# Designing a minibinder against a 2Fe-2S ferredoxin

The target is a 2Fe-2S ferredoxin from Granulibacter bethesdensis, and the binder is a 66-residue helical miniprotein.

Target sequence: MFPRSSRNKKGRTLRIRERERMPVAIFVNAAGARQEVDVPNGVNLVEAAIDKGVQELAAICGGYLQCATCHVFVEEDFLNRLPPRSVDEDSMLDSTAEPRRENSRLACQIVMNDTLTGIVVHMPDRQM

Starting binder: PVEEMRRLAREHPRFFAEDPIGRSMLYMALQAAVEPDPELRRQMEEFVEQNMAKVERKLREWLRRN

Backbone model:
Amino acid sequence: MFPRSSRNKKGRTLRIRERERMPVAIFVNAAGARQEVDVPNGVNLVEAAIDKGVQELAAICGGYLQCATCHVFVEEDFLNRLPPRSVDEDSMLDSTAEPRRENSRLACQIVMNDTLTGIVVHMPDRQM
Amino acid sequence: PVEEMRRLAREHPRFFAEDPIGRSMLYMALQAAVEPDPELRRQMEEFVEQNMAKVERKLREWLRRN
């Protein structure tokens, strides 16, 4: 009798759920490794990253715009689809460990919707 | 730096409630004080220290307006 759990477990459930119903965000670490994370509509990127164990995103406040430790660089294709930075977010970006760029955002302010699926964000070398 | 941030917040509570950088650095200082991991605590304290001059500058500007 050969074990059956690994074959049945792998191929079906992940493909169906990932492709058909769930928006995704792609987190790229400083080394260039990419991690695809399911992000339901209405969920911000910090909430999803914590749930999926994206450790490079410190997010000390847990996504409540109380810190500047969820700093990301948003790839250009999606930058114009984001709402403008609030005054608070814009000010906090001046306190990030890695200096802000024009495409800098705090990941907790990126809330998933249908226009943002496939969004790619690059995480800086350090958050603190 | 954590003690200085807490002192400034006791002296200027409205600034630290209203200014995003002041609010953020006070939050980080308070979280560092209760962080059980010594290395993460050190990193959080260093982050606050790196921003101390900016907080003080923002406070001075705020006081001139208020």

The target's site combines helical residues (Asp88, Ser91, Met92, Asp94, Ser95) with loop residues including Ile60, Cys61, Gln66, Arg126 and Met128. Binder helices 3 and 4 face it. All structures and binding effects here are computed, not measured.

Each variant is compared with the reference, the best design so far. Substitutions are always in the binder.

## Variant 1

Arg23 forms a salt bridge with target Asp88, while Leu40 grazes target Ile60 and Met128. How do methionine in place of Arg23 and isoleucine in place of Leu40 rate?

Result: Very harmful, by prediction. No reliable pose emerges. Methionine cannot form the salt bridge, though either substitution could be responsible.

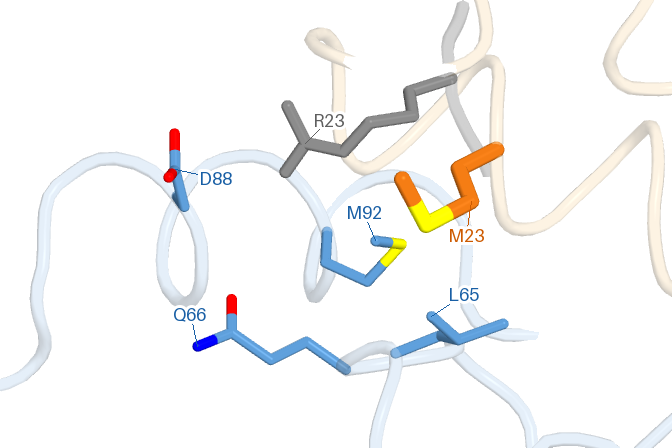
Methionine in place of Arg23 near target Asp88, with the old side chain gray, the new orange and target residues blue. Only one of the repeated predictions is pictured each time, with dashes for its possible hydrogen bonds; the description keeps to bonds found in a majority of the models.

## Variant 2

Arg23 pairs with target Asp88, and Phe47 rests on target Thr69, Ser95, Thr96, Ala97 and Met128. Do alanine in place of Arg23 and aspartate in place of Phe47 favor binding?

Result: They strongly disfavor predicted binding, leaving the pose uncertain. Losing the salt bridge and exchanging a packed ring for a charge could both contribute.

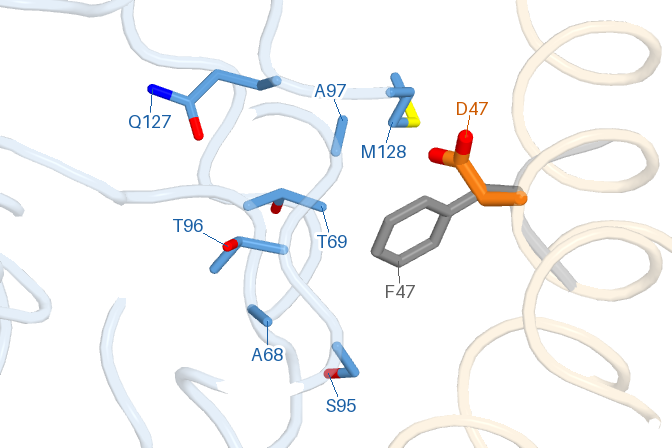
Aspartate in place of Phe47, overlaid on the earlier pose near target Thr69, Ser95 and Met128.

## Variant 3

Would binding suffer with lysine in place of Arg23, the partner of target Asp88?

Result: Yes, predicted binding suffers badly. Lysine hardly reaches Asp88, and binder Pro20 loses target Met92. Charge alone seems insufficient without arginine's reach and forked tip.

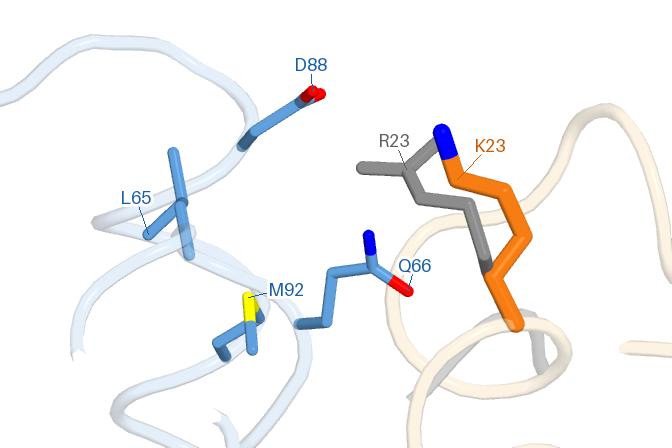
Lysine in place of Arg23 near target Gln66 and Asp88.

## Variant 4

Phe47 lies against target Thr69, Ser95 to Ala97 and Met128, while Gln50 brushes target Arg126. Is binding tighter with tyrosine in place of Phe47 and arginine in place of Gln50?

Result: Yes, it is predicted to be tighter, and this becomes the reference. Tyr47 packs against Met128 and hydrogen-bonds to Ser95's backbone, while Arg50 bonds to Met128's backbone. Together these may outweigh Arg50's like charge near Arg126 and the hydrogen bonds lost by binder Ser24 and Asn51.

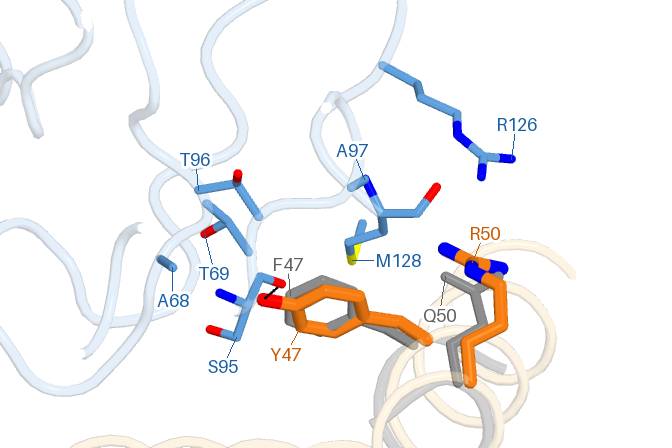
Tyrosine in place of Phe47 and arginine in place of Gln50 near target Ser95, Arg126 and Met128.

## Variant 5

Gln31 sits against target Ile60. Tighter or looser with phenylalanine in place of Gln31?

Result: Much looser, as modelled. Phe31 finds no lasting contact, and binder Met28 loses target Thr69. The rigid ring may fit poorly where flexible glutamine can settle.

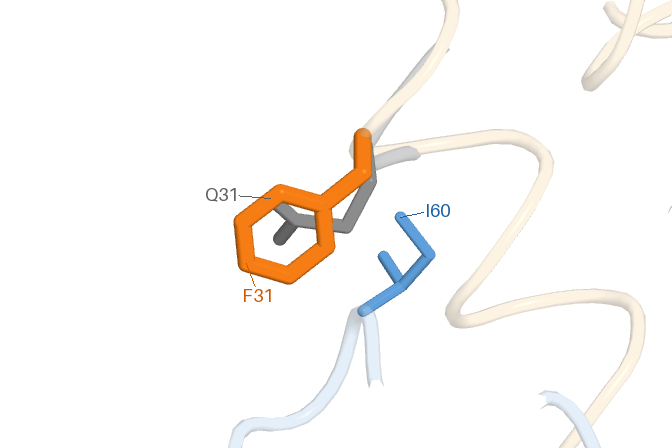
Phenylalanine in place of Gln31 near target Ile60.

## Variant 6

Ser24 lightly touches target Gln66, Cys67, Ala68 and Met92, while Glu49 has no stable target contact. Would glycine in place of Ser24 and arginine in place of Glu49 improve on the reference?

Result: No, a large predicted setback, with no dependable pose. Glycine may loosen helix 3, but the substitutions' effects cannot be separated.

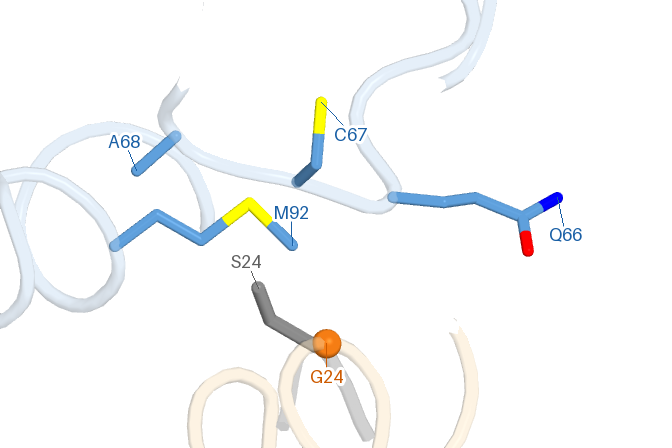
Glycine in place of Ser24 near target Gln66, Cys67, Ala68 and Met92.

## Variant 7

Pro20 nestles against target Asp88, Ser91 and Met92, while Tyr47 engages target Ser95's backbone and Met128. How do threonine in place of Pro20 and phenylalanine in place of Tyr47 rate?

Result: Very harmful, most likely. Thr20 keeps the packing and hydrogen-bonds to Asp88, but Phe47 lacks the bond to Ser95, and binder Ile21 and Met28 lose contacts. The missing hydroxyl may matter, as may the missing proline.

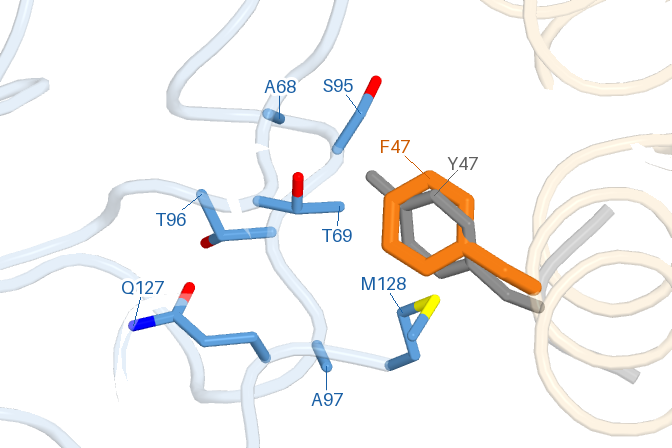
Phenylalanine in place of Tyr47 near target Thr69, Ser95 and Met128.

## Variant 8

Tyr27 covers target Ile60, Cys61 and Gln66. Does lysine in place of Tyr27 favor or disfavor binding?

Result: It strongly disfavors computed binding, and no convincing pose appears. A flexible, charged chain probably cannot replace a ring on this largely nonpolar patch.

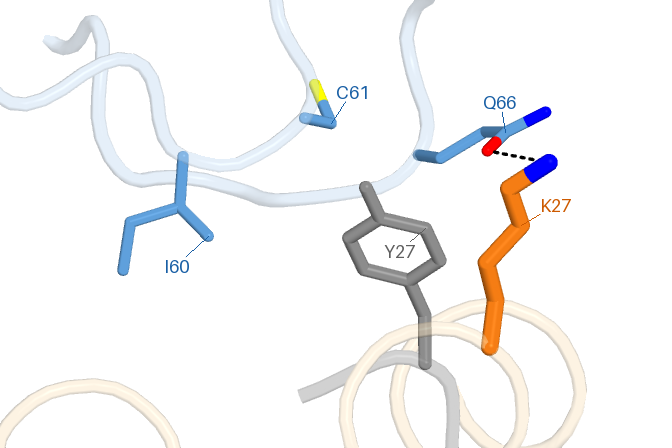
Lysine in place of Tyr27 near target Ile60, Cys61 and Gln66.

## Variant 9

Would binding suffer with tryptophan in place of Tyr27, on that same patch?

Result: Yes, it is expected to suffer. Trp27 keeps the same partners, but binder Pro20, Ile21 and Met28 lose contacts while Ser24 and Tyr47 gain some. The larger ring may shift how helix 3 sits.

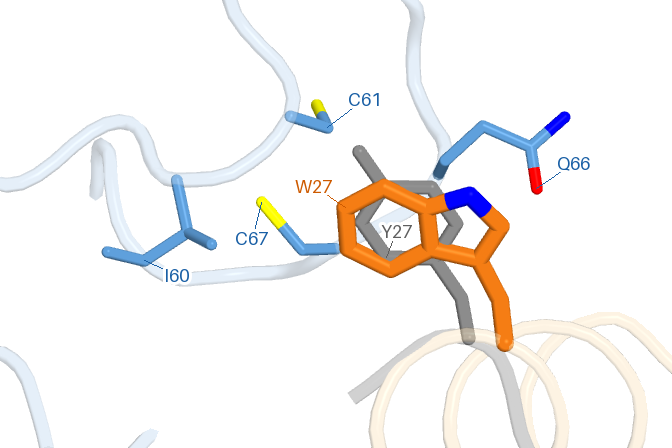
Tryptophan in place of Tyr27 near target Ile60, Cys61 and Gln66.

## Variant 10

Leu40 now leans on target Met128. Does glutamate in place of Leu40 bind more tightly than the reference?

Result: No, predicted binding is far weaker. Glu40 only skims Met128, probably because a carboxylate is a poor partner for methionine's nonpolar side chain.

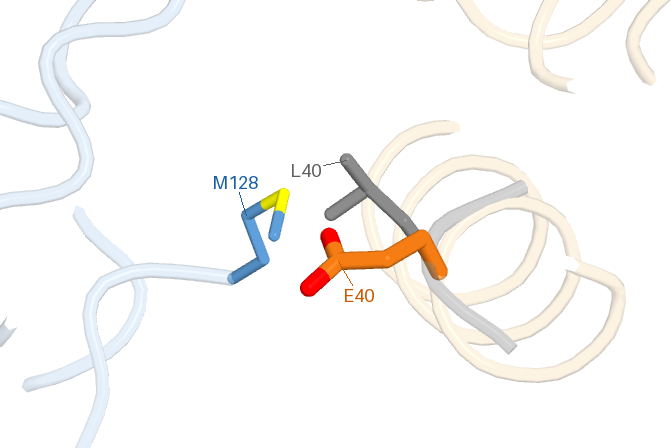
Glutamate in place of Leu40 near target Met128.

## Variant 11

Tighter or looser with tyrosine in place of Leu40, again beside target Met128?

Result: Looser, by prediction. Tyr40 keeps Met128 and adds target Ile60, so the contacts do not explain the decline.

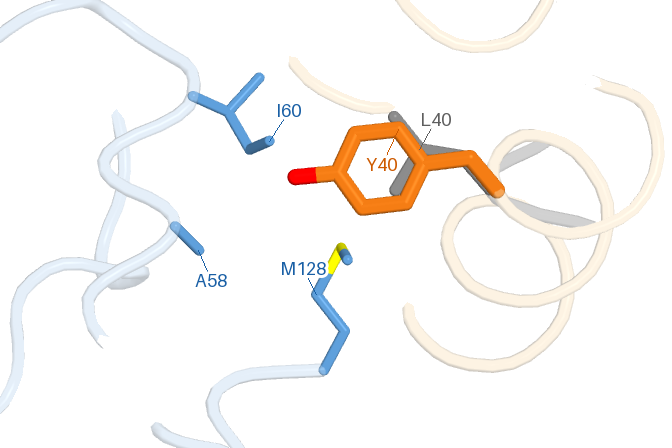
Tyrosine in place of Leu40 near target Ile60 and Met128.

## Variant 12

Ile21 rests on target Ser91 and Ser95, while Gln43 grazes target Met128. Would lysine in place of Ile21 and leucine in place of Gln43 be an improvement?

Result: No, a major predicted setback, without a trustworthy pose. Lysine brings charge into a packed spot and leucine removes a polar group, and either might be costly.

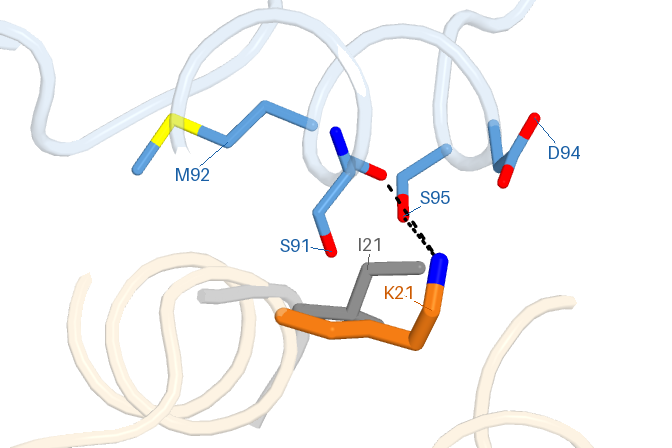
Lysine in place of Ile21 near target Ser91 and Ser95.

## Variant 13

Pro20 meets target Asp88, Ser91 and Met92, while Ser24 brushes target Gln66 to Ala68 and Met92. How do arginine in place of Pro20 and glutamate in place of Ser24 rate?

Result: Very harmful, as computed. Arg20 forms a salt bridge with Asp88 and bonds to target Leu65's backbone, while Glu24 hydrogen-bonds to Ala68's backbone and target Ser95. Binder Ile21 and Met28 lose packing, however. The new bonds may not repay that loss and the cost of burying charges.

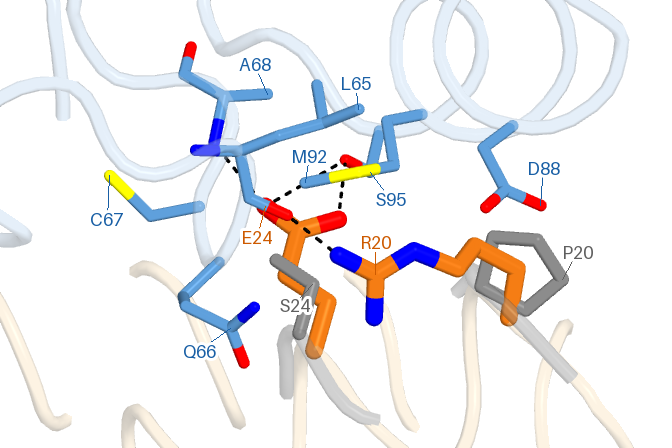
Arginine in place of Pro20 and glutamate in place of Ser24 near target Leu65, Ala68, Asp88 and Ser95.

## Variant 14

Gln43 makes only glancing contact with target Met128. Does phenylalanine in place of Gln43 favor binding?

Result: It strongly disfavors predicted binding, and the pose is unresolved. Leucine here also appears in a much weaker variant, so the position may prefer a polar side chain.

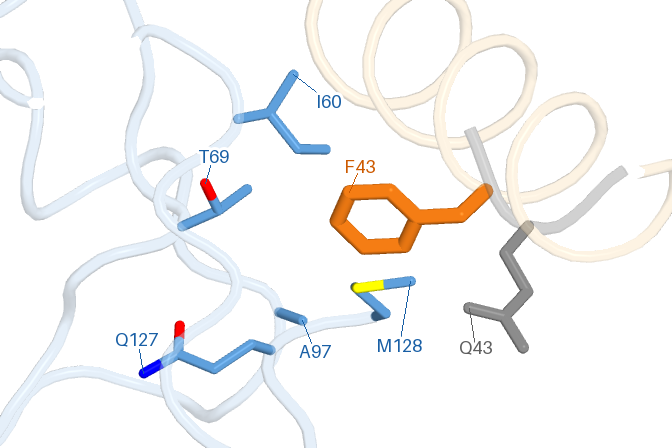
Phenylalanine in place of Gln43 near target Ile60, Thr69 and Met128.

## Variant 15

Tyr47 bonds to target Ser95's backbone and packs against target Met128. Would binding suffer with lysine in place of Tyr47?

Result: Yes, severely in the model, which finds no reliable pose. Together with the aspartate variant, this suggests that the pocket suits a ring better than either charge.

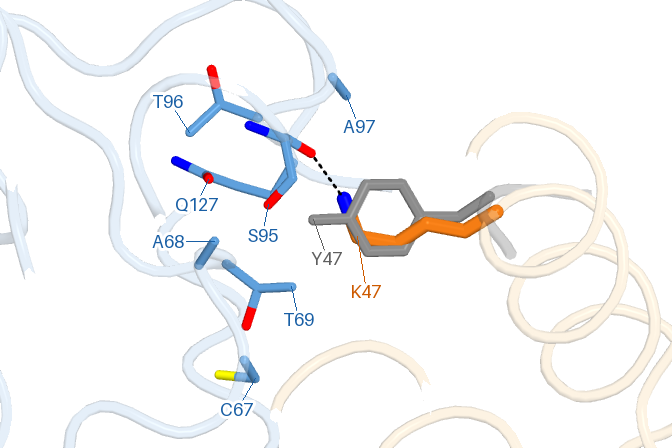
Lysine in place of Tyr47 near target Thr69, Ser95 and Ala97.

## Variant 16

Arg23 still pairs with target Asp88. On the current reference, does lysine in place of Arg23 bind more tightly?

Result: No, predicted binding is again far weaker, this time with no credible pose. The salt bridge seems to need arginine's geometry in both backgrounds.

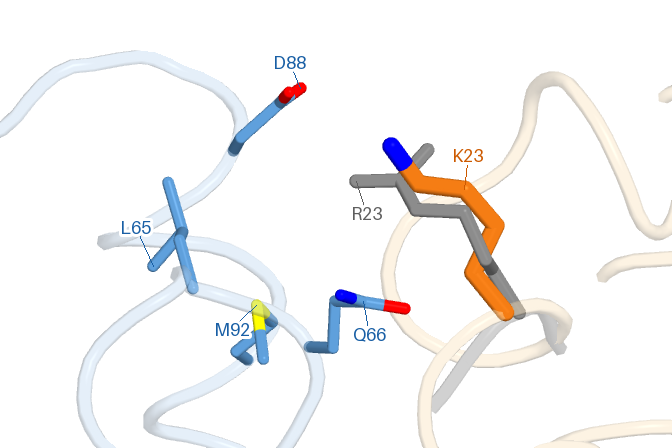
Lysine in place of Arg23 near target Asp88 and Met92.

## Variant 17

Lys54 hydrogen-bonds to target Asp94's backbone. Tighter or looser with leucine in place of Lys54?

Result: Tighter, by prediction, and the substitution is kept. Leu54 packs against target Asp94 and Ser95. Binder Tyr47 and Asn51 gain hydrogen bonds to Ser95, and Met28 gains target Cys67, although Ile21 loses Ser95. Leucine may seat helix 4 more snugly than flexible lysine.

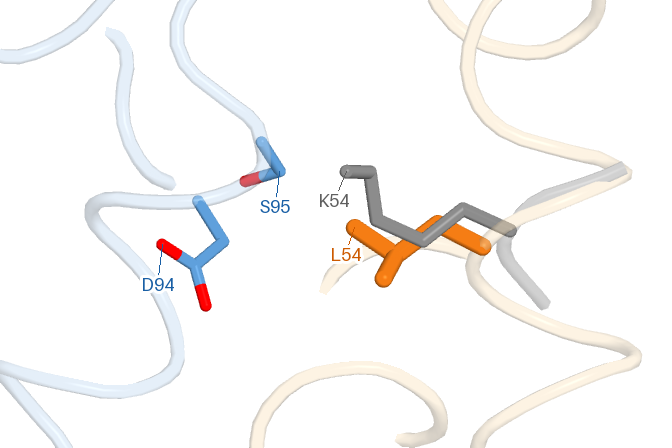
Leucine in place of Lys54 near target Asp94 and Ser95.

## The final design

Variant 17 is the best overall, carrying Tyr47, Arg50 and Leu54. Its interface is modelled with confidence, and its predicted binding is far better than the starting binder's.

Final binder: PVEEMRRLAREHPRFFAEDPIGRSMLYMALQAAVEPDPELRRQMEEYVERNMALVERKLREWLRRN

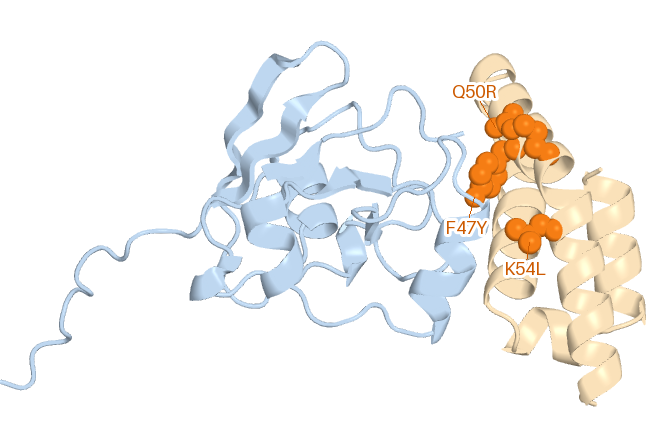
The final complex, with the target pale blue, the binder pale orange and side chains that differ from the start as orange spheres.

## What does this target want?

On binder helix 3, the predictions favor arginine at 23 for target Asp88, tyrosine at 27 for target Ile60, Cys61 and Gln66, and glutamine over phenylalanine at 31. Binder Pro20, Ile21 and Met28 supply packing that weaker variants often lose.

On helix 4, they favor tyrosine at 47 with arginine at 50, a pair that bonds to the backbone of target Ser95 and Met128. Binder Asn51 adds a hydrogen bond to Ser95, and leucine suits both 54, beside target Asp94, and 40, near Met128.

The predictions disfavor lysine at 23, 27 or 47, glutamate at 40, and bulkier rings at 27, 31, 40 or 43. Extra contacts alone do not ensure better predicted binding, particularly when existing packing is lost.